# A helical minibinder on a LytTr DNA-binding domain

The starting design was a 76-residue minibinder that laid its first two helices against a LytTr DNA-binding domain-containing protein from Aminicella lysinilytica.

Target: MKCVKYIPIITRDKSTRVRVSDVQAIERDHRKLKVITAEEEYEIYGKIEEVTDYLDSRFYTCMAGCIINLDQVESMEERKIEFFGGNNMVMGRENFAKTRQVYNEHIRNGS

Starting binder: DKALYLIVDAYDFFQDNGLPGVAREIWYAYIDYRRYRRSRRRQRRVLRRVYRILYYYRGRGPEARELLRRARRLLQ

Co-folded model of the target and the binder:
């Protein structure tokens, strides 16, 4: 039985949850993780390794402190990853090339 | 944005040269630079932070010195 999966976002001031499918990227910022969607950015305390238990094969670790959701990537060009909704990130040439190969395989297989 | 590309190139340099702790500090600068997209003053503060790191490690070779020159040009 397949269930909709969520990442719990529990902070001092707020308790909510984010659909895993809505997550575009997860970035480590010191002891916090930034969980990025098209609409908002959320911060939680924790190690990036602990978040991977909520994730699946749509997610790819493109850098030591960054996981992206390949389903949320609109395009990749000129060392820039464009996500649906206007968010983007840049990376170095080697990481970009590796990530683009993974993205290309992903969209060929599931798109 | 030339500064953003400098920061990611610096990240790659430190990662590739066995200084992952330094690379992580550059990654935090990358996060901050994007966070401050509406504040040139704060972005320059971040860039000065990257400059200081590159300056400290300038003895690592010609690539480190080239990164430092790029940072210096951006800070004027």
């Amino acid at each position: 039985m397949k269930c909709v999966k969520y990442i719990p976002i529990i902070t001092r001031d707020k308790s909510t949850r984010v659909r895993v499918s809505d997550v575009q990227a997860i970035e480590r910022d010191h002891r916090k993780l930034k969980v990025i969607t098209a609409e908002e950015e959320y911060e939680i305390y924790g190690k990036i390794e602990e978040v991977t238990d909520y994730l699946d094969s749509r997610f790819y670790t493109c850098m030591a402190g960054c996981i992206i959701n390949l389903d949320q990537v609109e395009s990749m060009e000129e060392r820039k990853i464009e996500f649906f909704g206007g968010n983007n990130m840049v990376m170095g040439r080697e990481n970009f090339a590796k990530t683009r190969q993974v993205y290309n395989e992903h969209i060929r297989n599931g798109s | 944005d030339k500064a953003l590309y400098l920061i990611v190139d610096a990240y790659d340099f430190f990662q590739d040269n066995g200084l992952p702790g330094v690379a992580r500090e550059i990654w935090y600068a990358y996060i901050d630079y994007r966070r401050y997209r509406r504040s040139r003053r704060r972005q320059r503060r971040v860039l000065r932070r990257v400059y200081r790191i590159l300056y400290y490690y300038r003895g690592r070779g010609p690539e480190a010195r080239e990164l430092l020159r790029r940072a210096r040009r951006l800070l004027q």

Helix 1 ran along the target's Val90 to Asn95, with the binder's Asp9 reaching across to target Arg79. From helix 2, Trp27 packed against the target's Glu27, Met63, Gly65 and Cys66, while Arg34 and Arg35 paired with the target's Glu27 and Asp29.

All structures and binding effects here were computational calls on a modelled interface, not measurements. Each design was compared with the incumbent, the best one up to that point.

## The aromatic face of helices 1 and 2

In a word, the prediction for Y5W, Q15E and I31K was worse, and by a wide margin. Trp5 kept contact with target Arg79 but lost the tyrosine's packing on Val90 and hydrogen bond to the Glu78 backbone. Glu15 gained a hydrogen bond to target Asn95. Lys31 paired with target Glu27 while the binder's Arg34 lost that partner, so this salt bridge was merely exchanged.

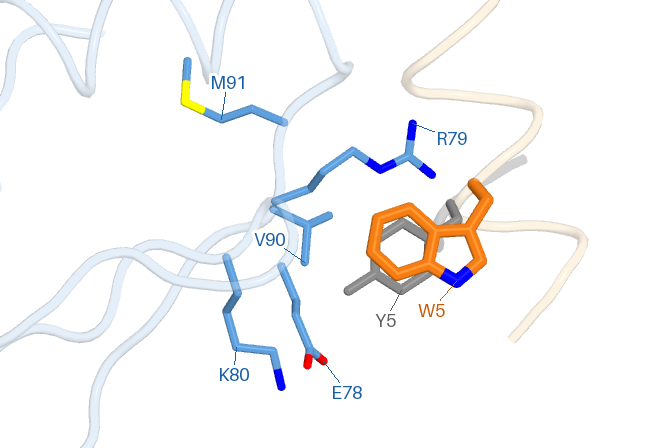
Y5W near target Glu78, Arg79 and Val90, with the old side chain gray, the new one orange and target residues blue. Dashes in these pictures mark polar contacts in a single prediction; the text follows the consensus of the predictions, so the two can differ.

For R24H, Y30E and R34L, the computed binding was far weaker. No reliable pose emerged, so I could only note what was removed: Arg24's packing on target Arg28, Tyr30's hold on target Val90, and Arg34's salt bridge.

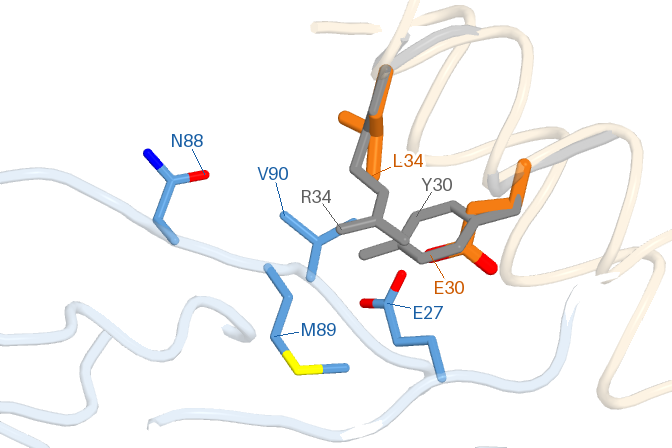
R34L and Y30E, laid onto the earlier design's pose, near target Glu27, Met89 and Val90.

With Y11F, Q15N and Y30W, the binder might well have bound much less avidly, going by the model. Again its placement was uncertain. Tyr11 had rested on target Met63, and Gln15 had only grazed Ala64. Tryptophan lacks the hydroxyl with which Tyr30 presumably bonded to the target's Val90 backbone, though that substitution was not isolated.

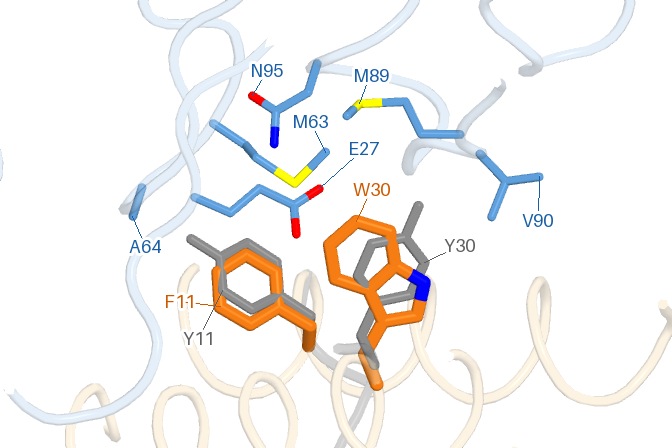
Y30W and Y11F near target Met63, Ala64 and Val90.

Scoring Y28W suggested poorer binding. The binder's tyrosine had lain across target Asp29 and His30, whereas tryptophan packed only on His30. The larger ring probably fitted this edge less well.

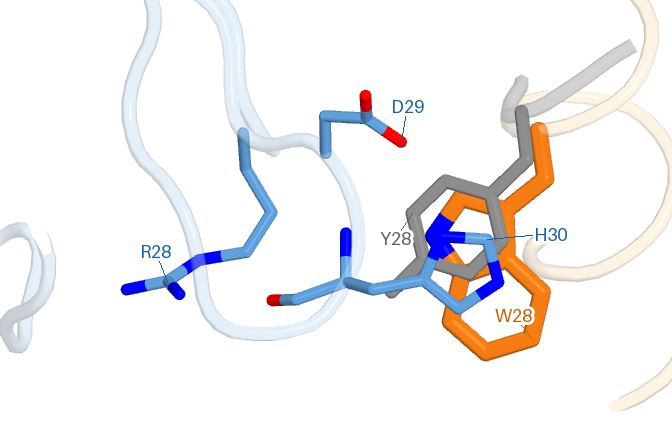
Y28W beside target Arg28, Asp29 and His30.

## The Met63–Ala64 patch and its surroundings

The sequence containing Y11M was predicted to bind more tightly and became the incumbent. Methionine kept target Met63 and added Ala64, plausibly because a flexible nonpolar chain followed this patch better than a rigid ring. The binder's Asp9 and Asp12 gained hydrogen bonds to the target's Arg93 backbone, although Tyr5 let go of target Glu78, and Ile31 of Asp29.

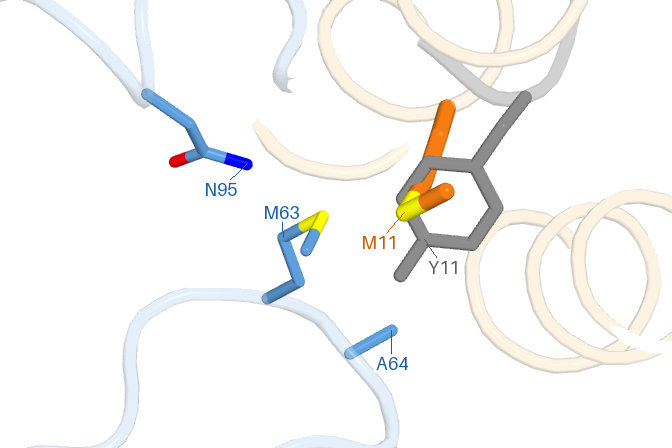
Y11M near target Met63, Ala64 and Asn95.

I would sum up the forecast for R37A as worse. Neither side chain at this binder loop position made steady contact with the target, yet Met11 lost target Ala64 and Asp9 lost its bond to Arg93. Any effect was presumably indirect.

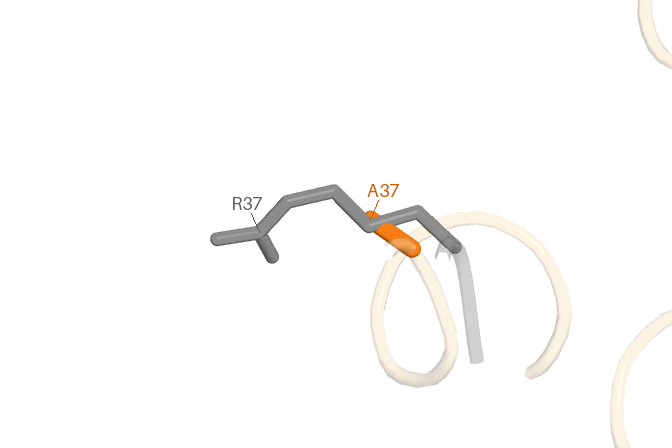
R37A, with no target residue close enough to be drawn.

The calculation for M11Y, W27R and R60L gave far weaker binding. The restored tyrosine only brushed target Ala64, and position 60 remained out of contact. Arg27 kept a hydrogen bond to the target's Arg28 backbone but lost all of the tryptophan's packing and brought like charges together. That looked costly, although undoing Y11M probably contributed.

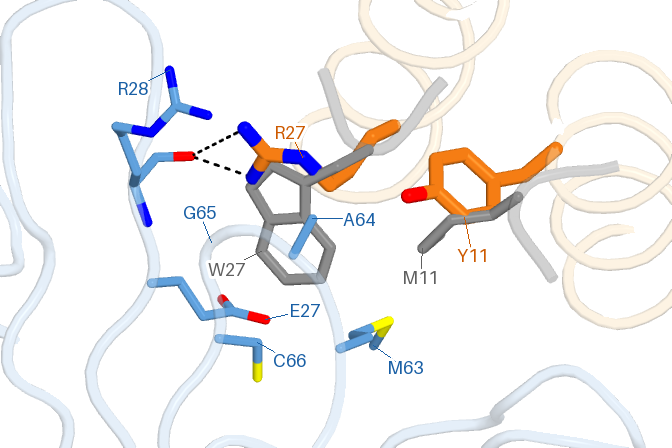
W27R and M11Y near target Glu27, Arg28, Met63 and Ala64.

With L4K and A23W, the binder was expected to bind much less avidly. Lys4 still lay on target Val90, but now put a charge beside a nonpolar group. Trp23 packed on target Ala64, which Ala23 had scarcely reached, while the binder's Met11 lost that contact. Crowding was one possible explanation.

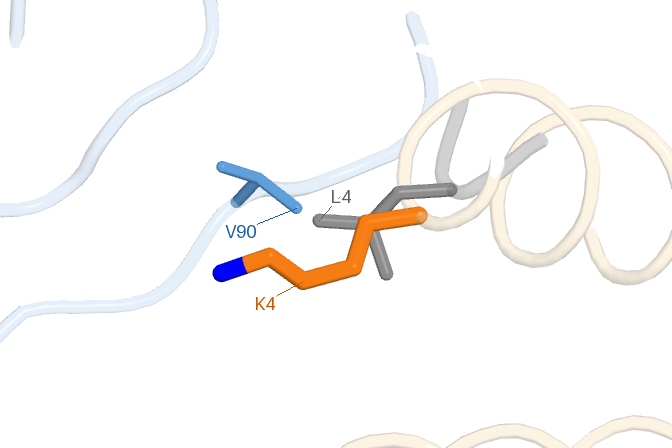
L4K beside target Val90.

## Helix 2 and the contacts around Asn95

Evaluating Y30W with I31S suggested far poorer binding, and no dependable pose was found. The pair removed Tyr30's hydrogen bond to target Val90 and swapped Ile31, by then packed on target Glu27, for a small polar residue. Every design lacking Tyr30 had now left the pose uncertain, though always alongside other substitutions.

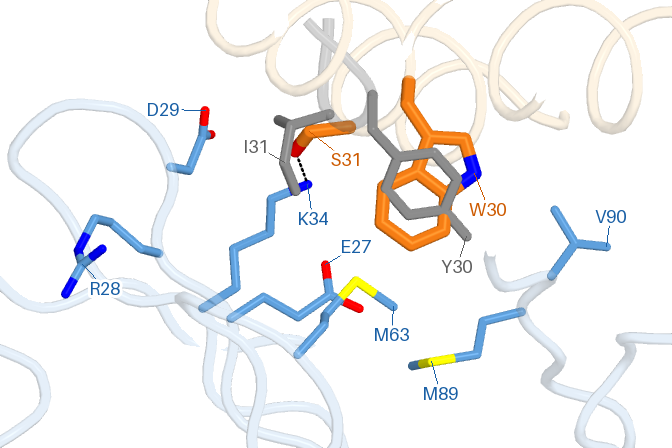
Y30W and I31S near target Glu27, Asp29, Met63 and Val90.

The sequence carrying R24I and R69E bound more tightly in the model, and both substitutions were kept. Ile24 still packed on target Arg28, without the arginine's like charge, and also reached Ala64. Position 69 made no steady target contact. I suspected the isoleucine, but the two were not separated, and removing the charge had not rescued the earlier design with His24.

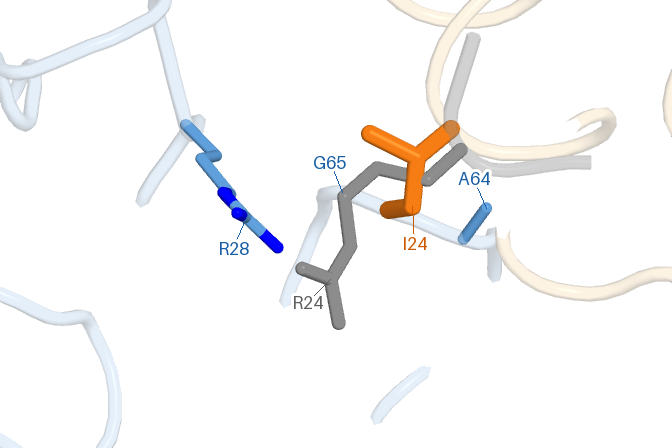
R24I near target Arg28, Ala64 and Gly65.

My one word for the prediction on D16Y, N17R and I31L was better, and all three entered the incumbent. Asp16 had paired with target Lys98 but sat close to the negative Glu94. Tyr16 packed on both and on Asn95, to which it also hydrogen-bonded, so a neutral ring seemed suited to these mixed charges. Leu31 packed on target Asp29 instead of Glu27, and position 17 had no steady partner.

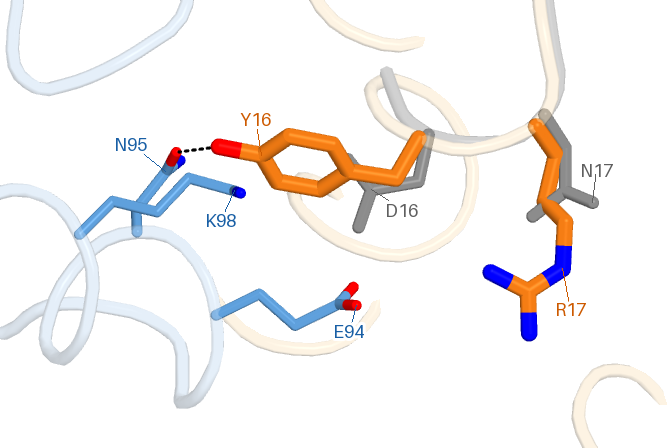
D16Y and N17R near target Glu94, Asn95 and Lys98.

## Val90 to Lys98 and the acidic strand

Computed binding for V8H, R17M and Y28W was weaker. His8 reached target Met63 and hydrogen-bonded to the Val90 backbone, but lost Gly92, and the binder's Tyr30 lost its own bond to Val90. Met17 made no steady contact. Trp28 kept target Asp29 this time, so losing that contact was not a general explanation for its poor showing.

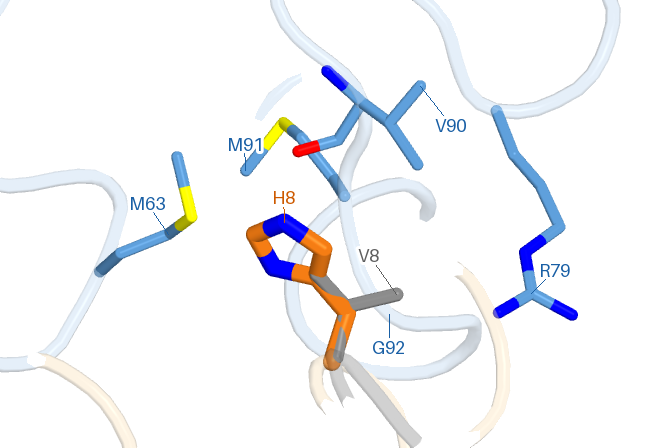
V8H near target Met63, Val90, Met91 and Gly92.

With D9W, the binder was expected to bind about as before, so the incumbent stayed. The salt bridge to target Arg79 and hydrogen bond to the Arg93 backbone disappeared, and tryptophan only skimmed Gly92. Those polar contacts apparently added little net benefit.

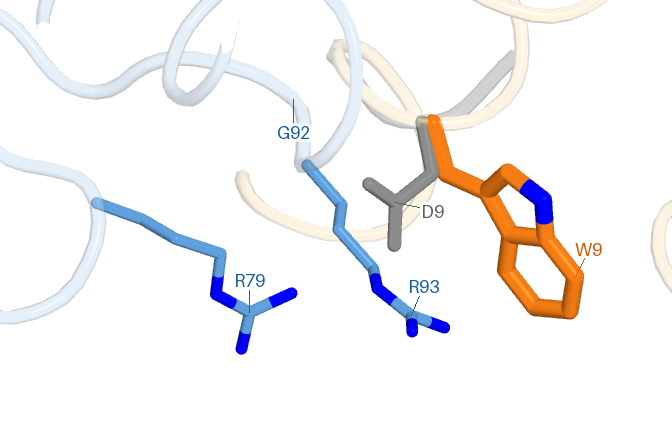
D9W near target Arg79, Gly92 and Arg93.

Scoring V8I pointed to poorer binding. Isoleucine kept valine's packing on target Val90, Met91 and Gly92 and added Met63, but Tyr30 again lost its hydrogen bond. Both larger residues had coincided with that loss, which suggested there was little spare room here.

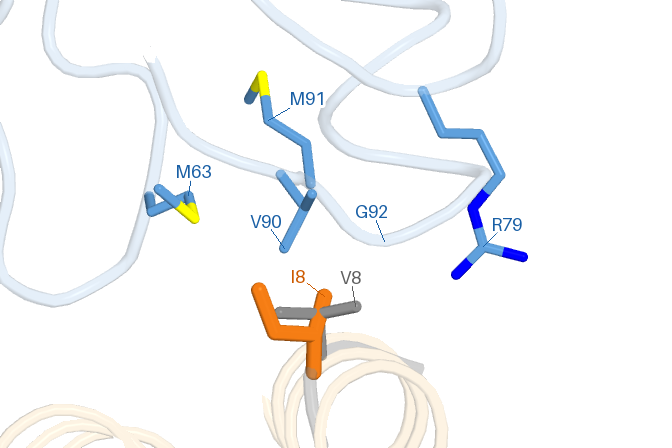
V8I near target Met63, Val90, Met91 and Gly92.

The sequence containing D12G was predicted to bind with much the same tightness and was not kept. Asp12 had hydrogen-bonded along the target's Arg93 to Asn95 backbone and to the Asn95 side chain, whereas glycine hardly made contact. The binder's Phe13 backbone and Arg17 both picked up target Glu94, perhaps compensating.

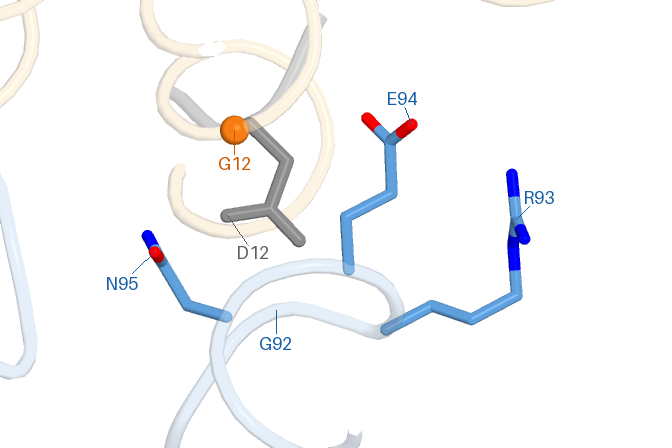
D12G near target Gly92, Arg93, Glu94 and Asn95.

For L4F, Y16R and L31R, my summary of the prediction was far worse. Phe4 lost target Val90, and Arg16 traded the tyrosine's hold on Asn95 and Lys98 for a salt bridge with Glu94. Arg31 paired with target Glu27 and Asp29 but approached Lys34, while the binder's Arg35 lost Asp29. As with Lys31, the new cation seemed to compete with a neighbour.

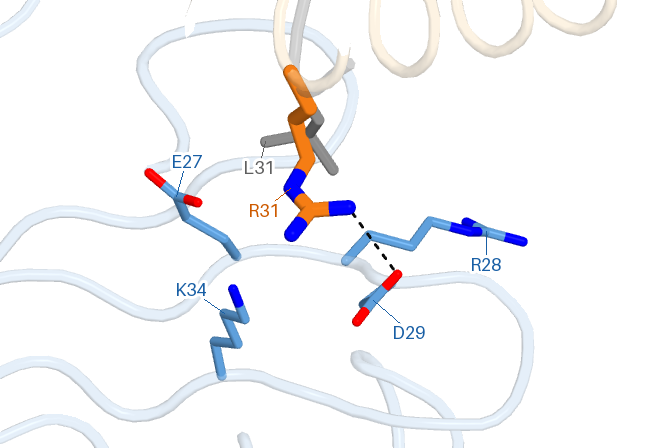
L31R near target Glu27, Asp29 and Lys34.

## What the target wanted

The best design carried Y11M, D16Y, N17R, R24I, I31L and R69E. It was predicted to bind far better than the start, with a confidently modelled interface.

Final binder: DKALYLIVDAMDFFQYRGLPGVAIEIWYAYLDYRRYRRSRRRQRRVLRRVYRILYYYRGRGPEARELLERARRLLQ

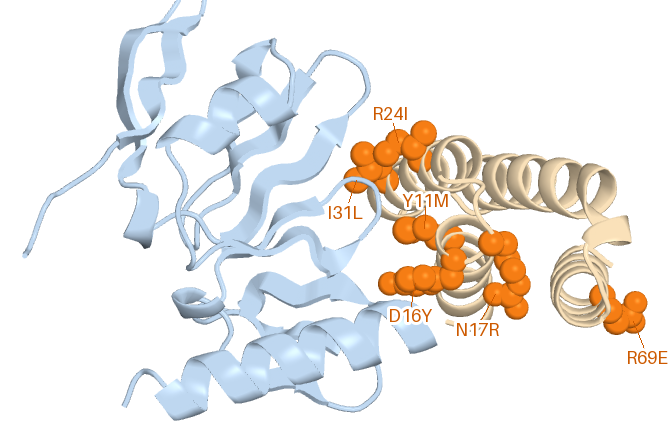
The whole final complex, with the target pale blue, the binder pale orange and side chains that differ from the start as orange spheres.

The predictions favored snug, uncharged side chains on the binder: Val8 against the target's Val90 to Gly92, Met11 on its Met63–Ala64 patch, and Tyr28 over its Asp29 and His30. Evidence from combined substitutions also supported Leu4, Tyr5, Tyr16, Ile24 and Leu31, with Trp27 packed at the centre and Tyr30 bonded to the target's Val90 backbone. The binder's Arg34 and Arg35 already met the acidic strand, and Arg37 was worth keeping despite lacking a steady contact. Asp9 and Asp12 were each replaceable.

The predictions argued against extra bulk at binder positions 8 and 28 and, less directly, against bulk at 23 or positive charge at 4, 16, 24, 27 and 31. Overall, they favored close packing that preserved neighbouring contacts over additional salt bridges.